Biochemist: The target is an ArsR family transcriptional regulator from Actinomycetes.

Target sequence: MAINHEGGRCVSADVAAGIPPAVALFHSLADETRLRIVQRLARGEARVVDLTAELGLAQSTVSKHLACLRDCGLVDYRAEGRQSFYALVRPELMDLLAATEQLLSATGHAVALCPVHGPGQ

Starting minibinder: MSPAERRTARRARRIKGALEFLVGMLRFAVRRGSIPPRERAYFERALPELERAVEQAERESSSPEVRRLAREARELLAEGRRLLEENR

This is the structural model for those sequences.
Amino acid sequence: MAINHEGGRCVSADVAAGIPPAVALFHSLADETRLRIVQRLARGEARVVDLTAELGLAQSTVSKHLACLRDCGLVDYRAEGRQSFYALVRPELMDLLAATEQLLSATGHAVALCPVHGPGQ
Amino acid sequence: MSPAERRTARRARRIKGALEFLVGMLRFAVRRGSIPPRERAYFERALPELERAVEQAERESSSPEVRRLAREARELLAEGRRLLEENR
Repeated sequence: MAINHEGGRCVSADVAAGIPPAVALFHSLADETRLRIVQRLARGEARVVDLTAELGLAQSTVSKHLACLRDCGLVDYRAEGRQSFYALVRPELMDLLAATEQLLSATGHAVALCPVHGPGQ
Repeated sequence: MSPAERRTARRARRIKGALEFLVGMLRFAVRRGSIPPRERAYFERALPELERAVEQAERESSSPEVRRLAREARELLAEGRRLLEENR
């Protein structure tokens, strides 16, 4: 295990090298609207117009959050004619959301983050 | 429904949900033109694990809800395998 001396601290290189991308990942998910978009996309691809209608959000708001999620590598789109269909593109996100639900349950906040598991569990 | 049957039904719903998530991603990848190799590897590991989980839920309960969820999950498994095979 290599010793990483960033900031004068003795930490493993794998741990220290992982902190900035981990912060970026959690930052990309630390938004109620982005989490609602992720939950909807867990059920399948959607156009911006579908997301605005289903979530009650302005199109500019949806587009801004999709761009953020895309910049972080969690979402991408495909073109079909004049339409763009957005989808989650990291299957590991399913595991992260499930682990988050387990953690919240352990702290007394039993909630469903993946819409395919259904609310009210 | 007994507490044990409720637990099994919850697990069956989670298995079906995971399959919906993964097959949805497969559909998207195919419609976009190809299944990236890293995603393919993930799906090839995950689908057999989820199939075994469906079989376990069926062994634990014969309730109508578990049978329905298992049937739906198997339909998703079949679609996922077909998408992987047809888009090698």

Structural biologist: All structures and outcomes here are computed predictions, untested by experiment.

Biochemist: Does R10K, in the binder's first helix, enhance predicted affinity over the starting design?

Structural biologist: No, it is greatly diminished. R10 has no stable target contact, yet the lysine variant cannot be placed reliably. The contacts don't explain this.

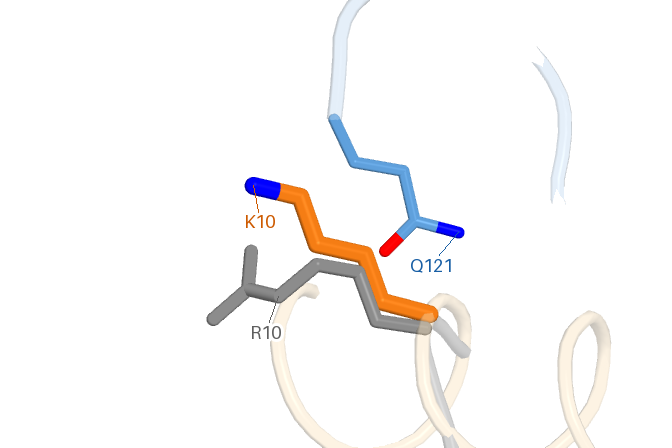
R10K overlaid on the starting pose near target Q121, with the old side chain gray, the new orange and target residues blue. These views use one predicted model apiece and draw its polar contacts as dashes; the text counts only contacts that most of the models share.

Biochemist: Is F28L expected to cost us binding?

Structural biologist: Yes, the predicted loss is large. This first-helix ring lies against target E45, Y77, R78, A87 and V89. Leucine, which gives no dependable pose, probably cannot cover that broad patch.

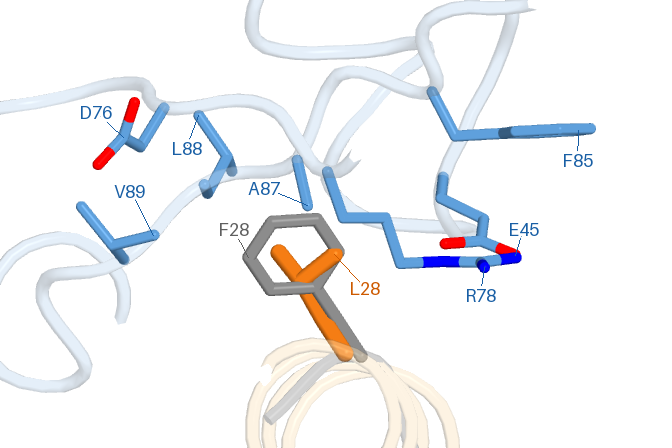
F28L overlaid on the starting pose near target E45, R78, A87 and V89.

Biochemist: Would R13Y/R32Y be expected to raise or lower binding?

Structural biologist: Lower it sharply, most likely, leaving the pose uncertain. In the first helix, R13 only grazes target V116 and Q121, while R32 forms a salt bridge with target D76. Losing that charge pair may matter, but neither mutation is isolated.

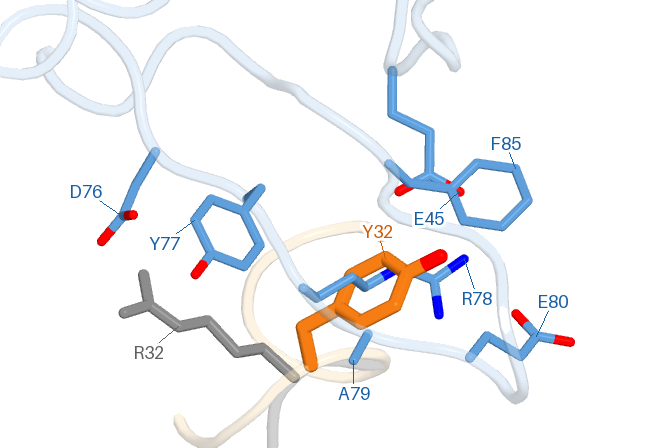
R32Y overlaid on the starting pose near target D76 and R78.

Biochemist: Is A18G/R31K predicted to lose affinity?

Structural biologist: Yes, heavily, with no clear binding mode. A18 touches target M94, and R31 pairs with target E45. Glycine can loosen a helix and lysine has less reach than arginine, so either could be responsible.

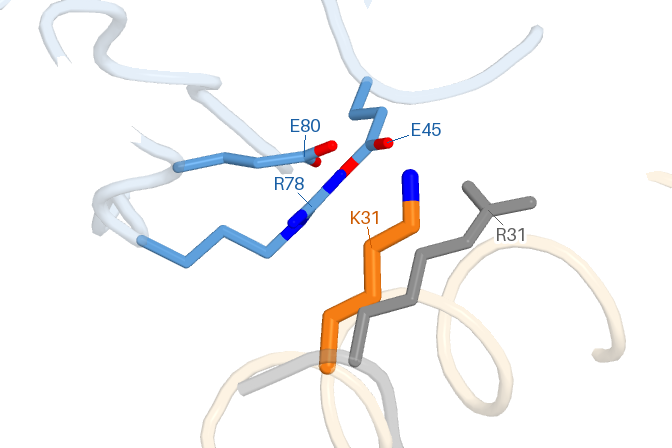
R31K overlaid on the starting pose near target E45 and R78.

Biochemist: Is R14E likely to hurt the interaction?

Structural biologist: Yes, it likely hurts badly. R14 rests against target loop residue H117, and the glutamate variant has no reliable placement. Charge reversal may be the cause, though there is no salt bridge to lose.

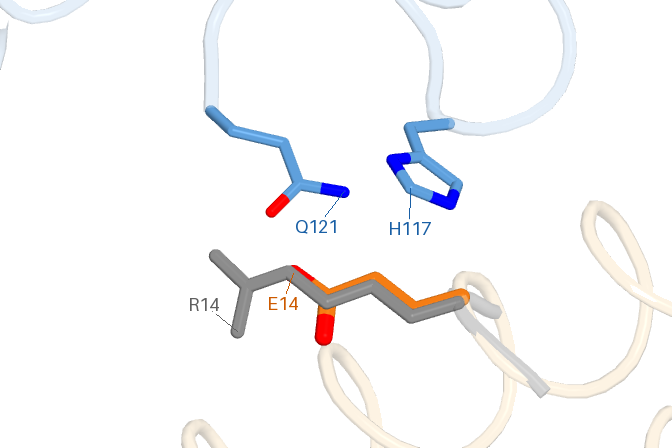
R14E overlaid on the starting pose near target H117 and Q121.

Biochemist: Does E20D enhance modelled affinity?

Structural biologist: No, predicted affinity falls steeply and the pose becomes uncertain. E20 touches target V116. Aspartate suits helices less well, but that contact alone doesn't explain such a drop.

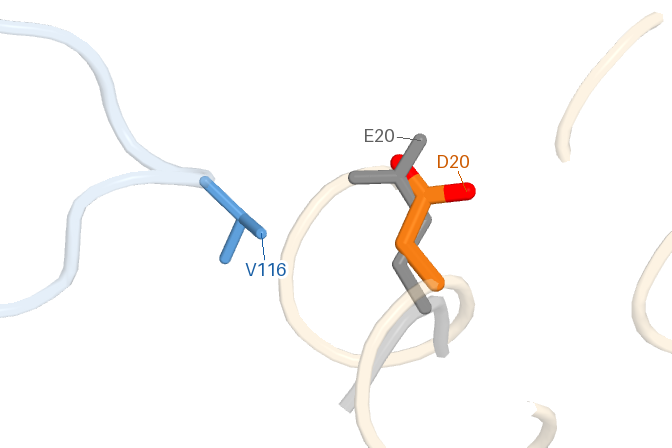
E20D overlaid on the starting pose near target V116.

Biochemist: Does R13V cost us anything?

Structural biologist: No, it gains predicted binding and becomes the current lead. Arginine brushes target V116 and Q121, and valine brushes only V116, so the contacts offer no clear reason.

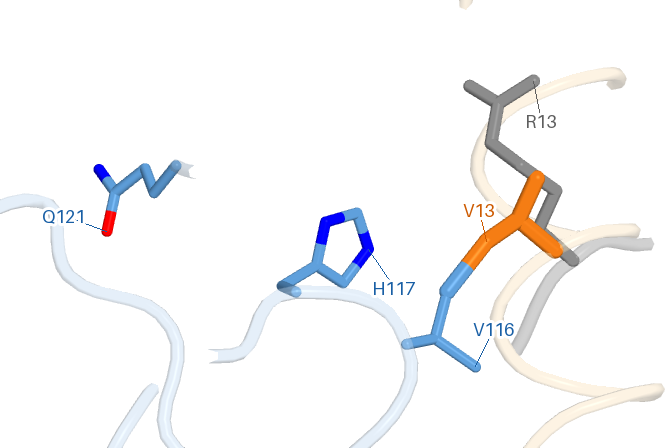
R13V near target V116, H117 and Q121.

Biochemist: Relative to the current lead, would K16L/F21Y be expected to raise or lower binding?

Structural biologist: Raise it, most likely, so both carry forward. L16 reaches target H117, where lysine had no lasting contact. Y21 keeps the ring's packing against target A42, L88 and M94, trades P91 for L93, and hydrogen-bonds to the R90 backbone, presumably through its hydroxyl. Binder E20 also gains packing with target R43 and a hydrogen bond to H117. Neither mutation can take sole credit.

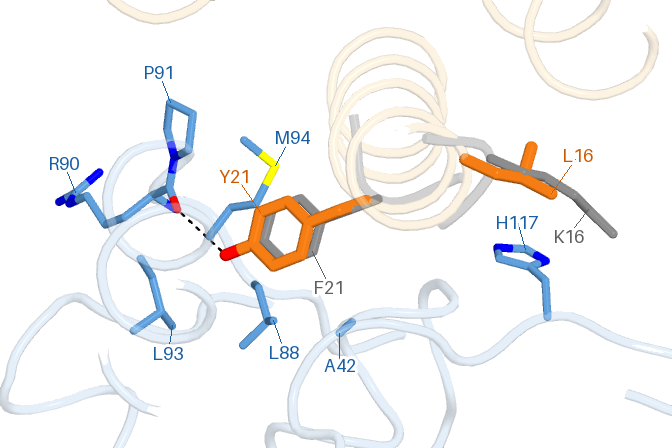
K16L/F21Y with target A42, L88, R90, L93, M94 and H117.

Biochemist: Does F28V lose predicted affinity?

Structural biologist: Yes, the modelled loss is severe, with no trustworthy pose. Like leucine, valine probably leaves too much of the patch around target Y77, A87 and V89 uncovered.

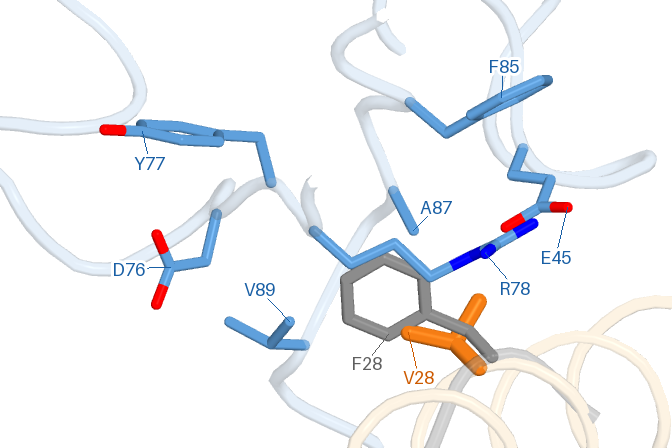
F28V overlaid on the lead's pose near target Y77, A87 and V89.

Biochemist: Is F28L/Y42R likely to hurt?

Structural biologist: Yes, it likely hurts greatly, and the placement is unresolved. Besides the F28 ring, it removes second-helix Y42, which packs against target P91 and hydrogen-bonds to D95. F28L was already damaging alone, so this says little about arginine.

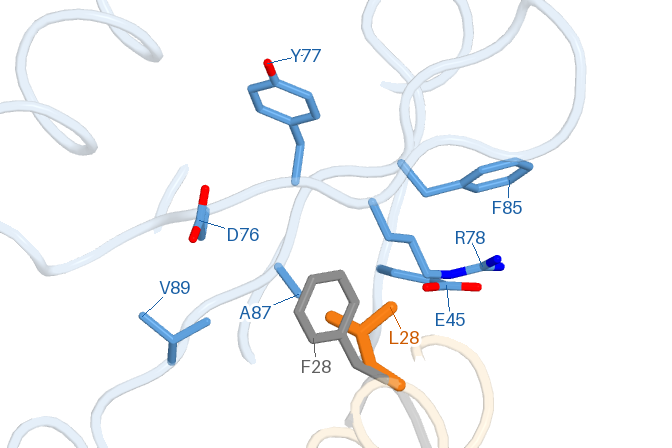
F28L overlaid on the lead's pose near target Y77, R78 and V89.

Biochemist: Does R31H enhance computed affinity over the current lead?

Structural biologist: No, predicted affinity is diminished. Histidine hydrogen-bonds to target R78 and eases the crowding of positive charges there, but gives up the salt bridge to target E45. That bridge seems to be worth more.

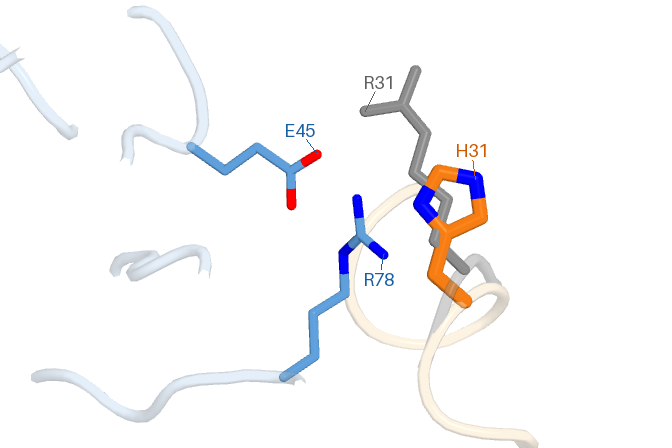
R31H with target E45 and R78.

Biochemist: Is L22D expected to cost us binding?

Structural biologist: Yes, predicted binding is lost. Leucine packs against M94 on a target helix, while aspartate holds no contact, and binder A18 loses M94 too. A short, charged side chain probably suits this greasy spot poorly.

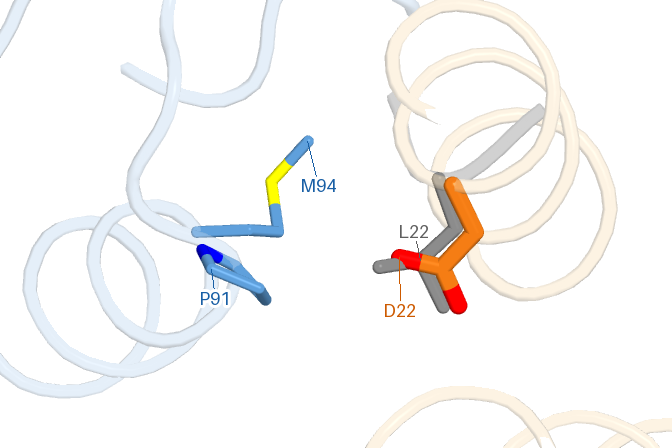
L22D near target P91 and M94.

Biochemist: Would M25Y/R31D be predicted to raise or lower binding?

Structural biologist: Lower it a great deal, most likely, with no convincing pose. M25 fits against target V89, R90 and P91, where a rigid ring may be awkward. Aspartate replaces the partner of target E45 with a like charge. Either could do the damage.

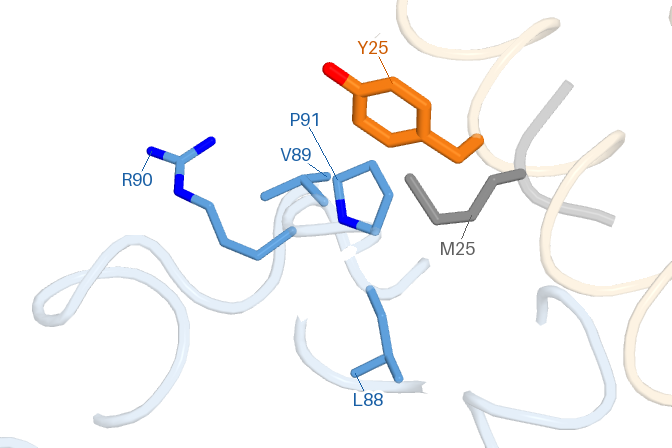
M25Y with target L88, V89, R90 and P91.

Biochemist: Does L22V/E39D lose modelled affinity?

Structural biologist: Yes, affinity is predicted to drop. In the second helix, E39 only skims target V89 and P91, whereas D39 forms a salt bridge with R90. But V22 loses target M94, as does binder A18. That echoes L22D and may outweigh the new bridge.

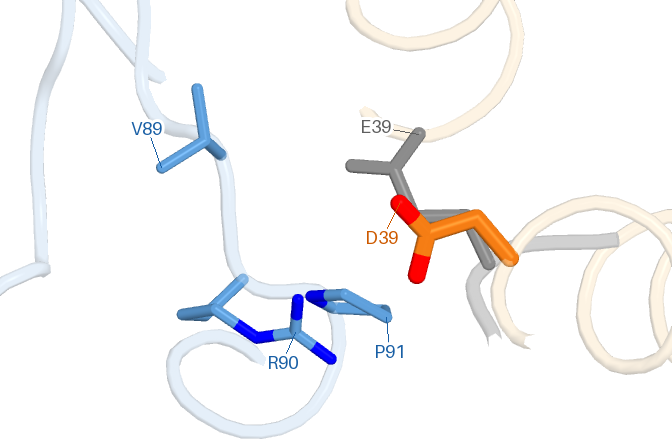
E39D with target V89, R90 and P91.

Biochemist: Is E39N likely to hurt?

Structural biologist: No, it should help, and it becomes the current lead. Asparagine turns a glancing contact into a hydrogen bond with the target's V89 backbone and packing against P91. Its amide can donate a hydrogen bond, which a carboxylate cannot. Binder Y21 also gains target P91, and binder M25 gains L88.

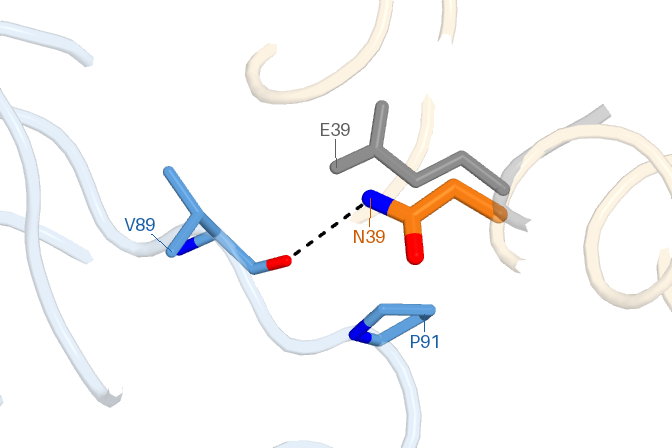
E39N with target V89 and P91.

Biochemist: Does L22P/Y42P enhance predicted affinity?

Structural biologist: No, computed affinity is far lower and the pose is unclear. Both original residues pack against target P91 and M94, and Y42 hydrogen-bonds to D95. Prolines probably distort both binder helices as well, though their effects can't be separated.

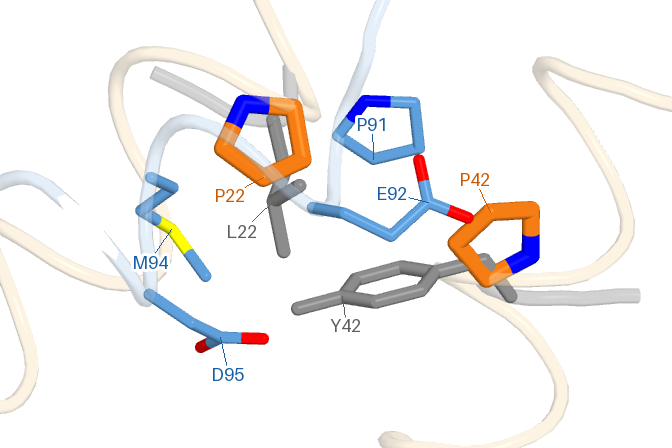
L22P/Y42P overlaid on the lead's pose near target P91, E92, M94 and D95.

Biochemist: Does V13R/E20V cost us anything?

Structural biologist: No, it gains predicted binding and becomes the current lead. V13 had no persistent contact, while the restored arginine lies against target H117. Position 20 moves from target H117 to R43 and P115, where valine may suit the proline ring and the arginine's hydrocarbon stem. The gain belongs to the pair.

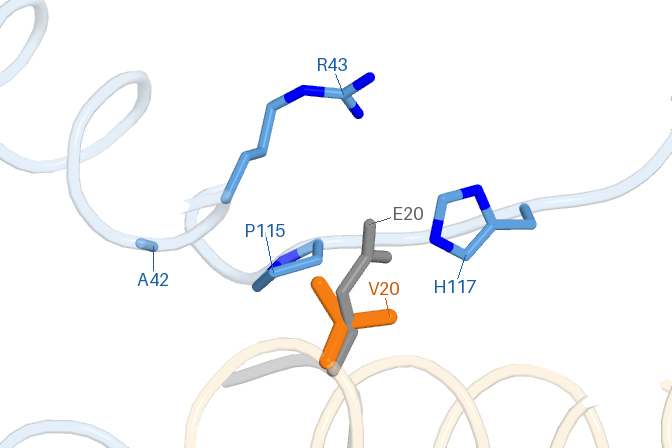
E20V with target A42, R43, P115 and H117.

Biochemist: Would R13H be expected to raise or lower binding?

Structural biologist: Neither; predicted binding stays about the same, so the current lead stands. Histidine gives up target H117 and only grazes P115 and V116, suggesting that arginine's contact adds little.

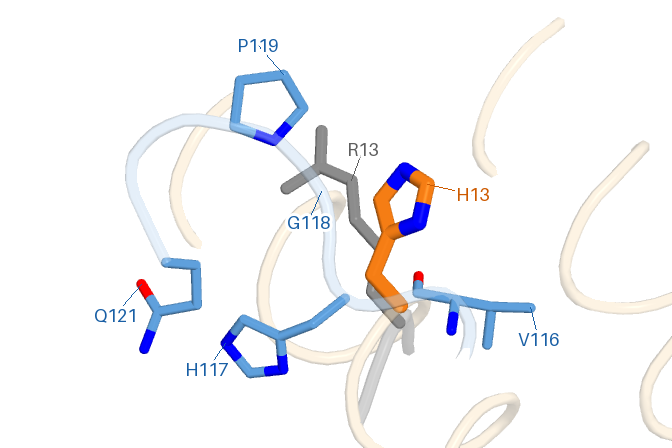
R13H near target V116, H117 and P119.

Biochemist: Which design comes out best overall?

Structural biologist: The one from the V13R/E20V step. It differs from the start by K16L/E20V/F21Y/E39N, has a confidently modelled interface and is predicted to bind far better.

Final sequence: MSPAERRTARRARRILGALVYLVGMLRFAVRRGSIPPRNRAYFERALPELERAVEQAERESSSPEVRRLAREARELLAEGRRLLEENR

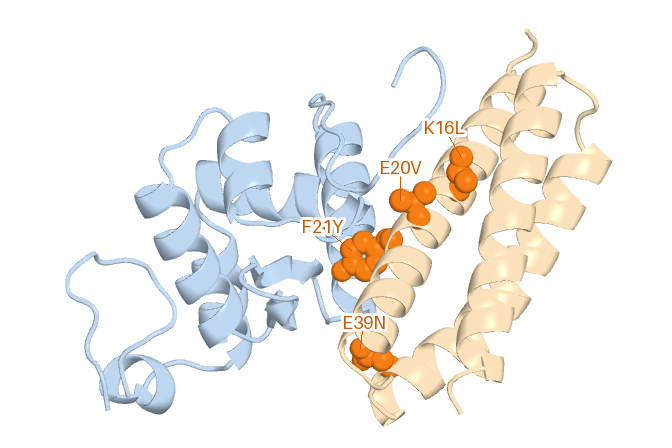
The final complex, with the target pale blue, the binder pale orange and side chains differing from the start as orange spheres.

Biochemist: What does this target want from a binder?

Structural biologist: The predictions favor a largely nonpolar helix face across target L88 to M94, with binder A18, Y21, L22 and M25, and an aromatic F28 over target Y77, A87 and V89. Binder R31 and R32 supply positive partners for target E45 and D76. Hydrogen bonds run from binder Y21 and N39 to the backbone of the target's V89–R90 loop, and from binder Y42 to target D95. Nonpolar L16 and V20 appear to suit target H117, P115 and R43, though each arrived with another mutation. Binder position 13 tolerates some variety.

The predictions argue against smaller aliphatic residues at binder position 28, short or charged ones at 22, giving up the salt bridge at 31, and probably prolines in either contacting helix. R10K, R14E and E20D also fare badly, so a sparse contact is no guarantee that a position is free to change.